# Substitutions in a minibinder against an anti-sigma factor antagonist

The target was an anti-sigma factor antagonist from a Leptospiraceae bacterium.

Target sequence: MSDSSLSIQKQESGGVTIVKVAGKLDAKTAPGLNNELKGLIAVGKVKLVIDMSGVSYIASAGVGTLKANLVAAKKASGDLRLAGLTSEVRDVLDVLGFTKLFVVTPSVADAMNGL

Starting binder: SRAEANERAAAFLVELINRARELEGNPEAILEIRRKHRDRIEQYANAKNPRVKLAYRLLMQAFDLAEEEARQ

Here is the predicted structure of the unmutated complex.
């Protein structure tokens, strides 16, 4: 186990795949999340909500992983939405100019609307 | 104005962060960004504006990671 850790839990609800992520999303942990998201998209699960409420830290590699899979989901006629951002994670997305690329909501339920 | 200067500073730092992210896996190329832009980056080390401060911190994290990878 590395100093950085990330837990990933998946749940299906009404045709939407909810990916609950907790821990630090950085260069050491982003590849694992990338593999999970790419795998879901490859099997046709392209309506994705990432529950970010447990993410305490994000680095630019983590933001890049989220963007790459947003692009992939949209190419497959889906979407990748972010729910429950902590203030620190929101600040990182805002500073990097990535907030406007995503549908960002306070809760998973809100993110599921219109998927 | 001061608002415009902060916007330019944040944009500059974010551009370098984006270039470093595009160079993932090539720590020497990332460190070349640091070397090439050292003086301009350093002028923001004590920035007061929250966006500039955060962008500077994120850029330093990218450089620190690249240095660690280059030593391996």
């Amino acid at each position: 186990m590395s100093d950085s850790s990330l837990s990933i839990q998946k749940q299906e609800s009404g045709g939407v795949t909810i990916v609950k992520v907790a821990g630090k999303l950085d260069a050491k942990t982003a590849p694992g999340l990338n593999n999970e998201l790419k795998g879901l998209i490859a099997v046709g699960k392209v309506k994705l909500v990432i529950d970010m409420s447990g993410v305490s830290y994000i680095a630019s590699a983590g933001v890049g992983t989220l963007k790459a899979n947003l692009v992939a989901a949209k190419k497959a006629s889906g979407d990748l939405r972010l729910a429950g951002l902590t203030s620190e994670v929101r600040d990182v997305l805002d500073v990097l100019g990535f907030t406007k690329l995503f549908v960002v909501t306070p809760s998973v339920a809100d993110a599921m609307n219109g998927l | 104005s001061r608002a415009e200067a902060n916007e330019r500073a944040a944009a500059f730092l974010v551009e370098l962060i984006n270039r470093a992210r595009e160079l993932e896996g090539n720590p020497e190329a990332i460190l070349e960004i640091r070397r090439k832009h050292r003086d301009r980056i350093e002028q923001y080390a004590n920035a007061k504006n929250p966006r500039v401060k955060l962008a500077y911190r994120l850029l330093m994290q990218a450089f620190d990671l690249a240095e660690e990878e280059a030593r391996q």

Every structure and outcome here was computed, and none was measured at the bench.

## V14I, R51Y and Q61V

The predicted affinity of the V14I, R51Y, Q61V variant came out behind that of the starting design, the first incumbent. Binder V14 (helix 1) had rested on target L96, while in helix 3, R51 lay against target V95 and Q61 hydrogen-bonded to target Y57. Valine's side chain cannot make that bond, a possible cost, but the variant could not be placed reliably on the target.

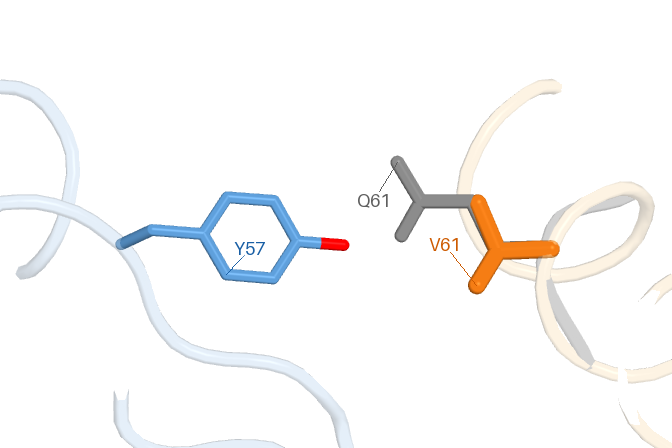
Q61V beside target Y57, overlaid on the earlier design's pose, with the old side chain gray, the new one orange and target residues blue. These views use one predicted model apiece and draw its polar contacts as dashes; some don't hold up in repeat predictions, and the text doesn't count them.

## A55I and L58F

Modelled binding by the A55I, L58F variant trailed that of the incumbent. In helix 3, binder A55 had grazed target V95, and L58 had nestled against target V92 and L96. Both substitutions added bulk beside this hydrophobic patch and may have crowded it, though no dependable pose emerged to show this.

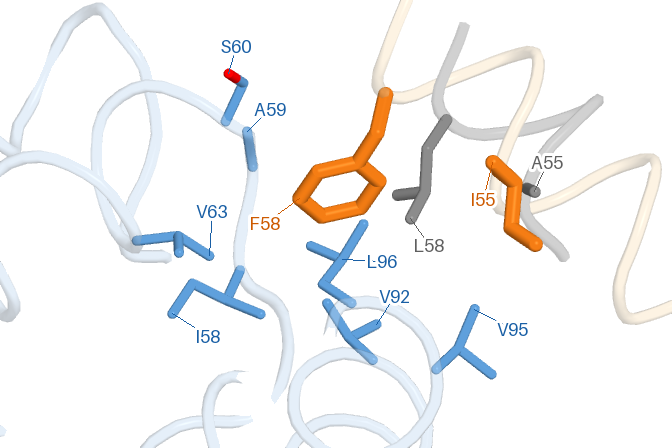
L58F and A55I, with target residues including V92, V95 and L96.

## R57Y and L65A

Judged against the incumbent, R57Y with L65A conferred diminished binding in the prediction. Binder R57 had formed a salt bridge with target E88, and L65, further along helix 3, had brushed target A27. The variant's placement was uncertain, but tyrosine lacks the charge for that bridge, and alanine has less reach than leucine.

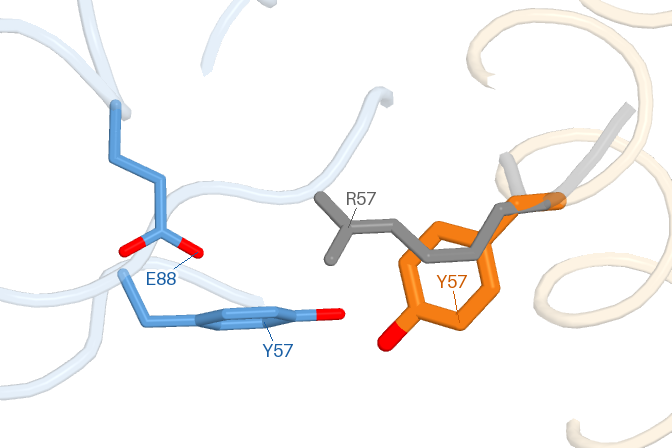
Binder R57Y with target Y57 and E88.

## R21N, R57Y and Q61R

Together, R21N, R57Y and Q61R were predicted to destabilize the complex. Binder R21, in helix 1, had leaned on target S60. This variant shortened that side chain, again removed the charge facing target E88, and replaced the glutamine bonded to target Y57. Without a trustworthy pose, the loss could not be traced to any one change.

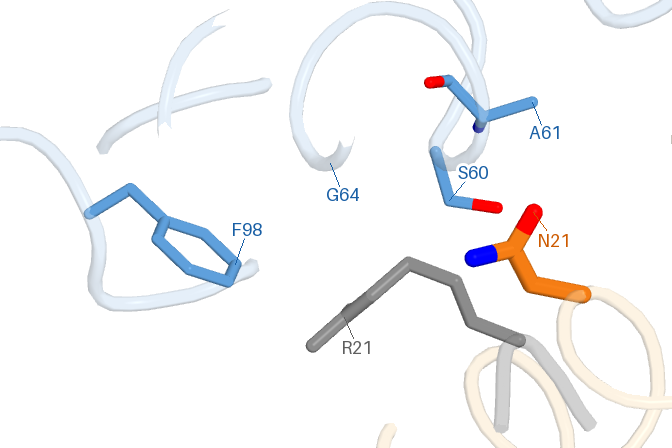
R21N with target S60, A61, G64 and F98.

## V14M, R21A and L54Y

The V14M, R21A, L54Y variant was expected to bind less strongly than the incumbent. Binder L54 had sat in helix 3 against target D91, V92 and V95, where a rigid tyrosine ring might fit poorly. Methionine also lengthened the side chain facing target L96, and alanine trimmed the one facing target S60. No clear binding arrangement was found.

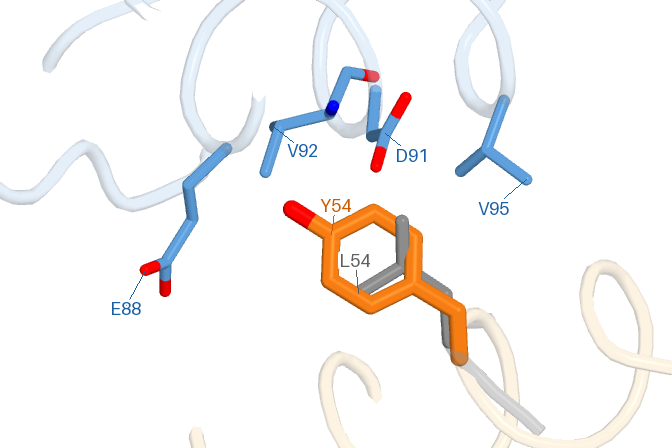
L54Y overlaid on the earlier design's pose, with target E88, D91, V92 and V95.

## I17L, R21S and A55G

With I17L, R21S and A55G, computed affinity decreased. Binder I17, in helix 1, had packed against target L96. Leucine kept its hydrophobicity but moved the branch point, serine shortened position 21, and glycine may have loosened helix 3, since its flexible backbone disfavors helices. The variant's position on the target was unresolved.

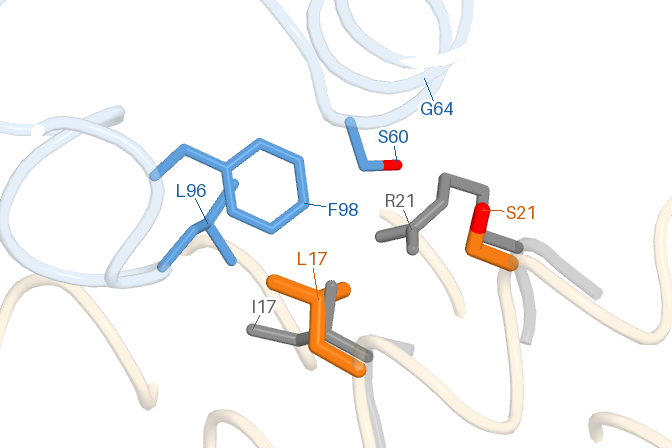
I17L and R21S with target S60, G64, L96 and F98.

## L54Q, R57E and Q61S

Set against the incumbent, the L54Q, R57E, Q61S variant fell behind in predicted affinity. No reliable pose was obtained, but chemistry suggested several costs. Glutamine brought a polar group toward target V92 and V95, glutamate could repel target E88, and serine might not reach target Y57.

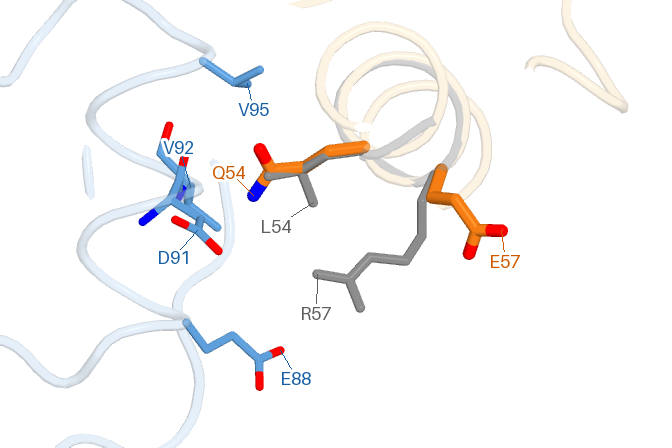
L54Q and R57E overlaid on the earlier design's pose, with target E88, D91, V92 and V95.

## N18E, R21Y and L58Q

Predicted binding by the N18E, R21Y, L58Q variant lagged behind the incumbent's, so the starting design still stood. Binder N18, in helix 1, had made no consistent contact, whereas R21 had met target S60 and L58 had covered target V92 and L96. Burying a polar amide against those two hydrophobic residues was a plausible penalty, although the modelled complex was too uncertain to confirm it.

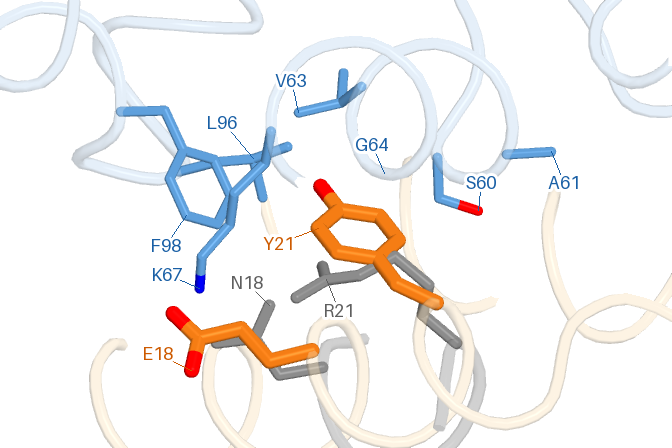
R21Y and N18E, with target residues including S60, K67, L96 and F98.

## R21L, K36E and A62I

R21L, K36E and A62I together conferred greatly improved predicted binding, and this variant became the incumbent. Where R21 had pressed on target S60, L21 lightly touched target S60, G64 and F98. Binder I62, in helix 3, packed against target S60, a contact alanine had lacked. Binder Q61 also gained contact with target A59 and a hydrogen bond to the backbone of target S60.

Removing a long, charged arginine from a largely nonpolar surface may have let the helices seat better. Position 36, in helix 2, had no stable contact before or after, and no substitution could be credited alone.

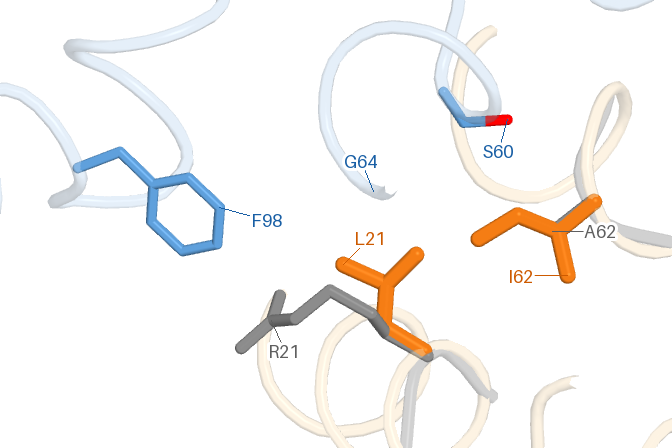
R21L and A62I with target S60, G64 and F98, the old binder overlaid on the new pose.

## I17V and E22D

I17V with E22D stabilized the modelled complex, and both were carried forward. Binder V17 kept the contact with target L96 despite being a carbon smaller, and binder V14 now also reached target V95. In helix 1, E22 had lacked a steady partner, but D22 formed a salt bridge with target K67. Since the charge was unchanged, the shorter side chain perhaps positioned it better.

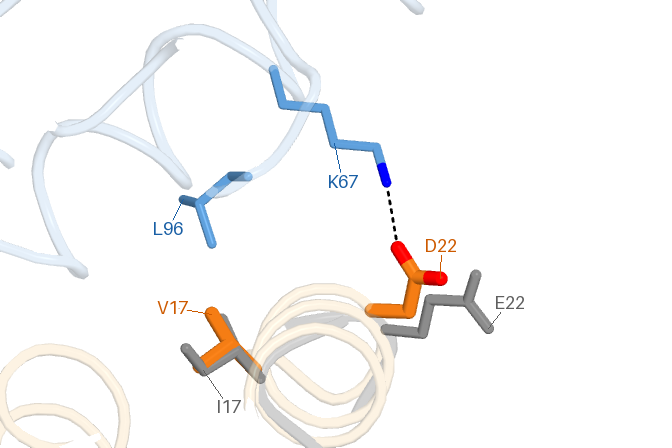
I17V and E22D with target K67 and L96.

## V17A, L58E and Q61R

The V17A, L58E, Q61R variant was predicted to bind far less strongly than the incumbent. Binder V17 had touched target L96, L58 had lain against target S60, V92 and L96, and Q61 had bonded to target Y57 and the S60 backbone. No credible pose remained. A charge at the hydrophobic patch was probably costly, and alanine's small size and arginine's different geometry may have added to the loss.

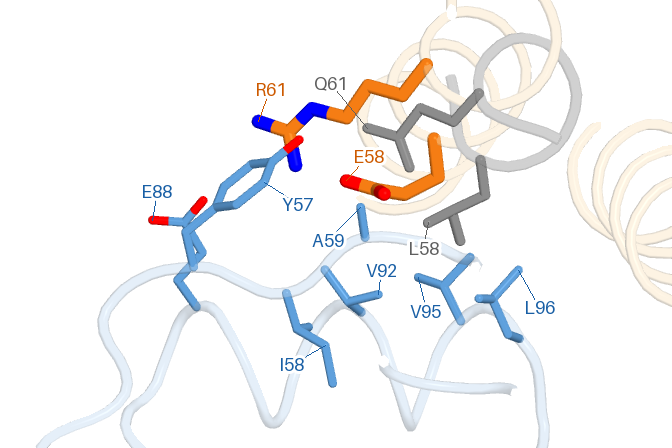
L58E and Q61R, with target residues including Y57, A59, V92 and L96.

## L21Y, D22S and R57Y

Computed affinity dropped with L21Y, D22S and R57Y. Binder L21 had by now settled against target F98. Tyrosine kept that contact, added target V63 and G64, and hydrogen-bonded to the target's S60 backbone. However, S22 lost the salt bridge to target K67, and the binder's new Y57 traded the bridge to target E88 for a hydrogen bond with the target's own Y57. The two lost charge pairs may have outweighed the new contacts.

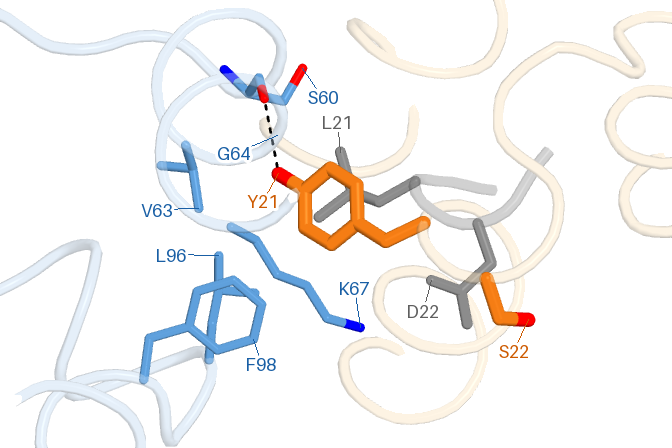
L21Y and D22S, with target residues including S60, V63, K67 and F98.

## A20S and L21F

The A20S, L21F variant came out about even in predicted affinity, and the incumbent was retained. Binder position 20, in helix 1, had no lasting contact as either residue. F21 extended leucine's contact with target F98 to target S60, V63 and G64. An aromatic ring therefore seemed to fit, though the broader contact brought this variant no net gain.

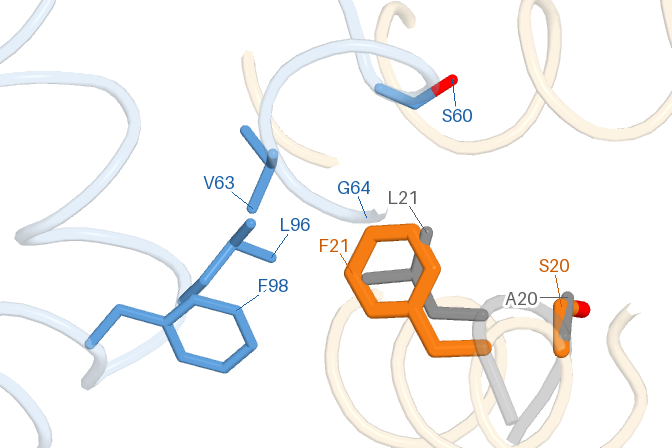
L21F and A20S with target S60, V63, G64, L96 and F98.

## L21I, E24L and I62A

Modelled binding by the L21I, E24L, I62A variant surpassed that of the incumbent, which it replaced. Binder I21 packed against target V63, where leucine had met target F98. Loop residue E24 had made no regular contact, but L24 skimmed target S60, A61 and G64.

Returning position 62 to alanine left it only grazing target S60, while binder L58 exchanged its packing on that serine for a hydrogen bond through its own backbone. Less bulk may have let helix 3 approach the serine differently. Evidently I62 was not essential to the predicted interface.

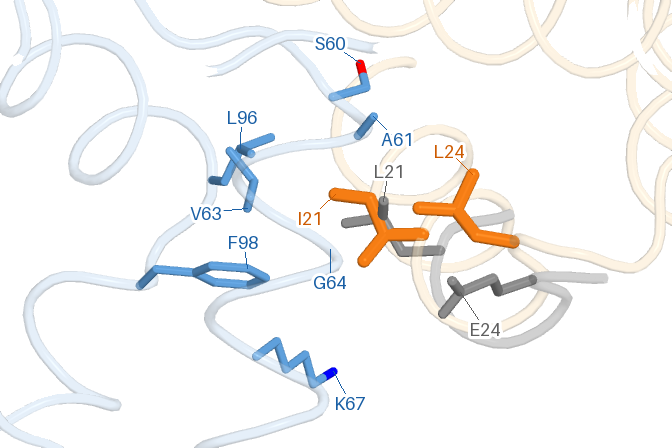
L21I and E24L, with target residues including S60, A61, V63, G64 and F98.

## I21Q and L65R

Compared with the incumbent, I21Q with L65R conferred sharply diminished predicted binding. Binder Q21 gave up the packing on target V63 for hydrogen bonds to the backbone of target S60 and G64, and R65 shifted from target A27 to target A61. Binder L24 gained packing on target G64, but N18 lost a hydrogen bond it had been making to the target's L96 backbone. The new polar bonds may not have repaid the cost of shedding water and losing hydrophobic contact.

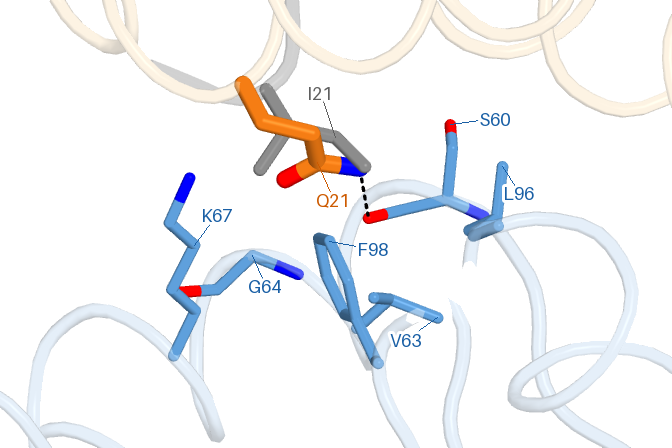
I21Q, with target residues including S60, V63, G64 and L96.

## A62S and L65K

A62S with L65K was predicted to destabilize the complex, and the incumbent stayed. Binder S62 hydrogen-bonded to target S60 through both side chain and backbone, where alanine had only brushed it. K65 kept leucine's contact with target A27 and added target A61, and binder L24 again packed on target G64. These added contacts did not explain the decline, although a charge beside two target alanines may have been unfavorable.

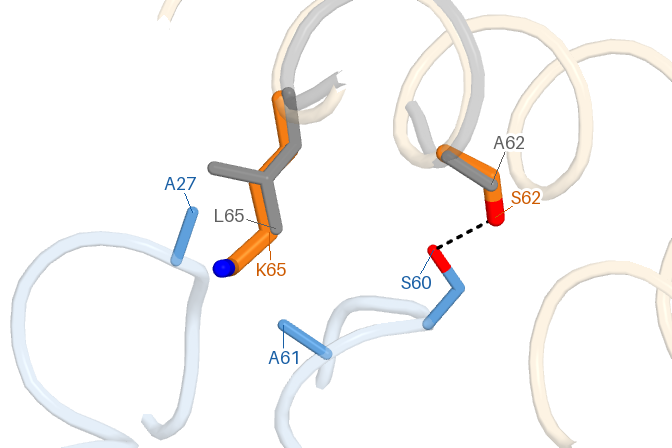
L65K and A62S with target A27, S60 and A61.

## The final design

The best design overall was the L21I, E24L, I62A variant. It differed from the start by I17V, R21I, E22D, E24L and K36E, had a confidently modelled interface, and was predicted to bind far better.

Final binder: SRAEANERAAAFLVELVNRAIDLLGNPEAILEIRREHRDRIEQYANAKNPRVKLAYRLLMQAFDLAEEEARQ

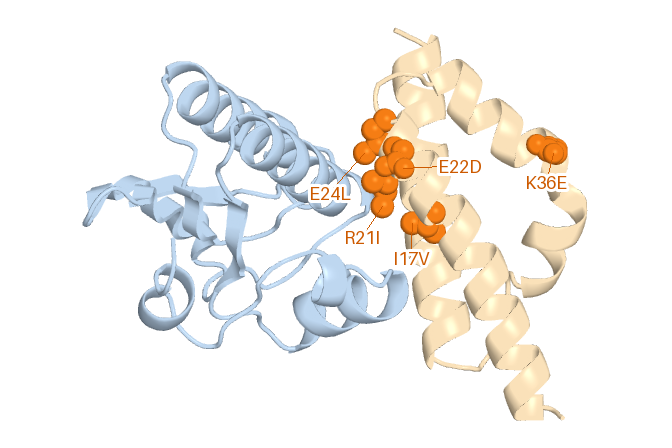
The final complex, with the target pale blue, the binder pale orange and side chains that differ from the start as orange spheres.

## What the predictions favor for this target

The predictions favored modestly sized aliphatic side chains over target V92, V95 and L96, supplied by binder V14, V17, L54 and L58, with R51 also lying against target V95. Binder position 21 did best in designs with a hydrophobic residue facing target V63 or F98, and L65 provided a nonpolar partner for target A27. Alanine sufficed at binder position 62.

Around this core, the favored design paired binder D22 with target K67 and binder R57 with target E88. Binder Q61 hydrogen-bonded to target Y57 and the S60 backbone, and binder N18 to the target's L96 backbone.

The predictions argued against polar, charged or aromatic replacements at binder positions 54 and 58, small or polar residues at 21, positive charge at 65, and removing the salt bridges or Q61. Extra hydrogen bonds or wider contact did not guarantee better predicted binding. Because every variant combined substitutions, these preferences remained inferences from groups of changes.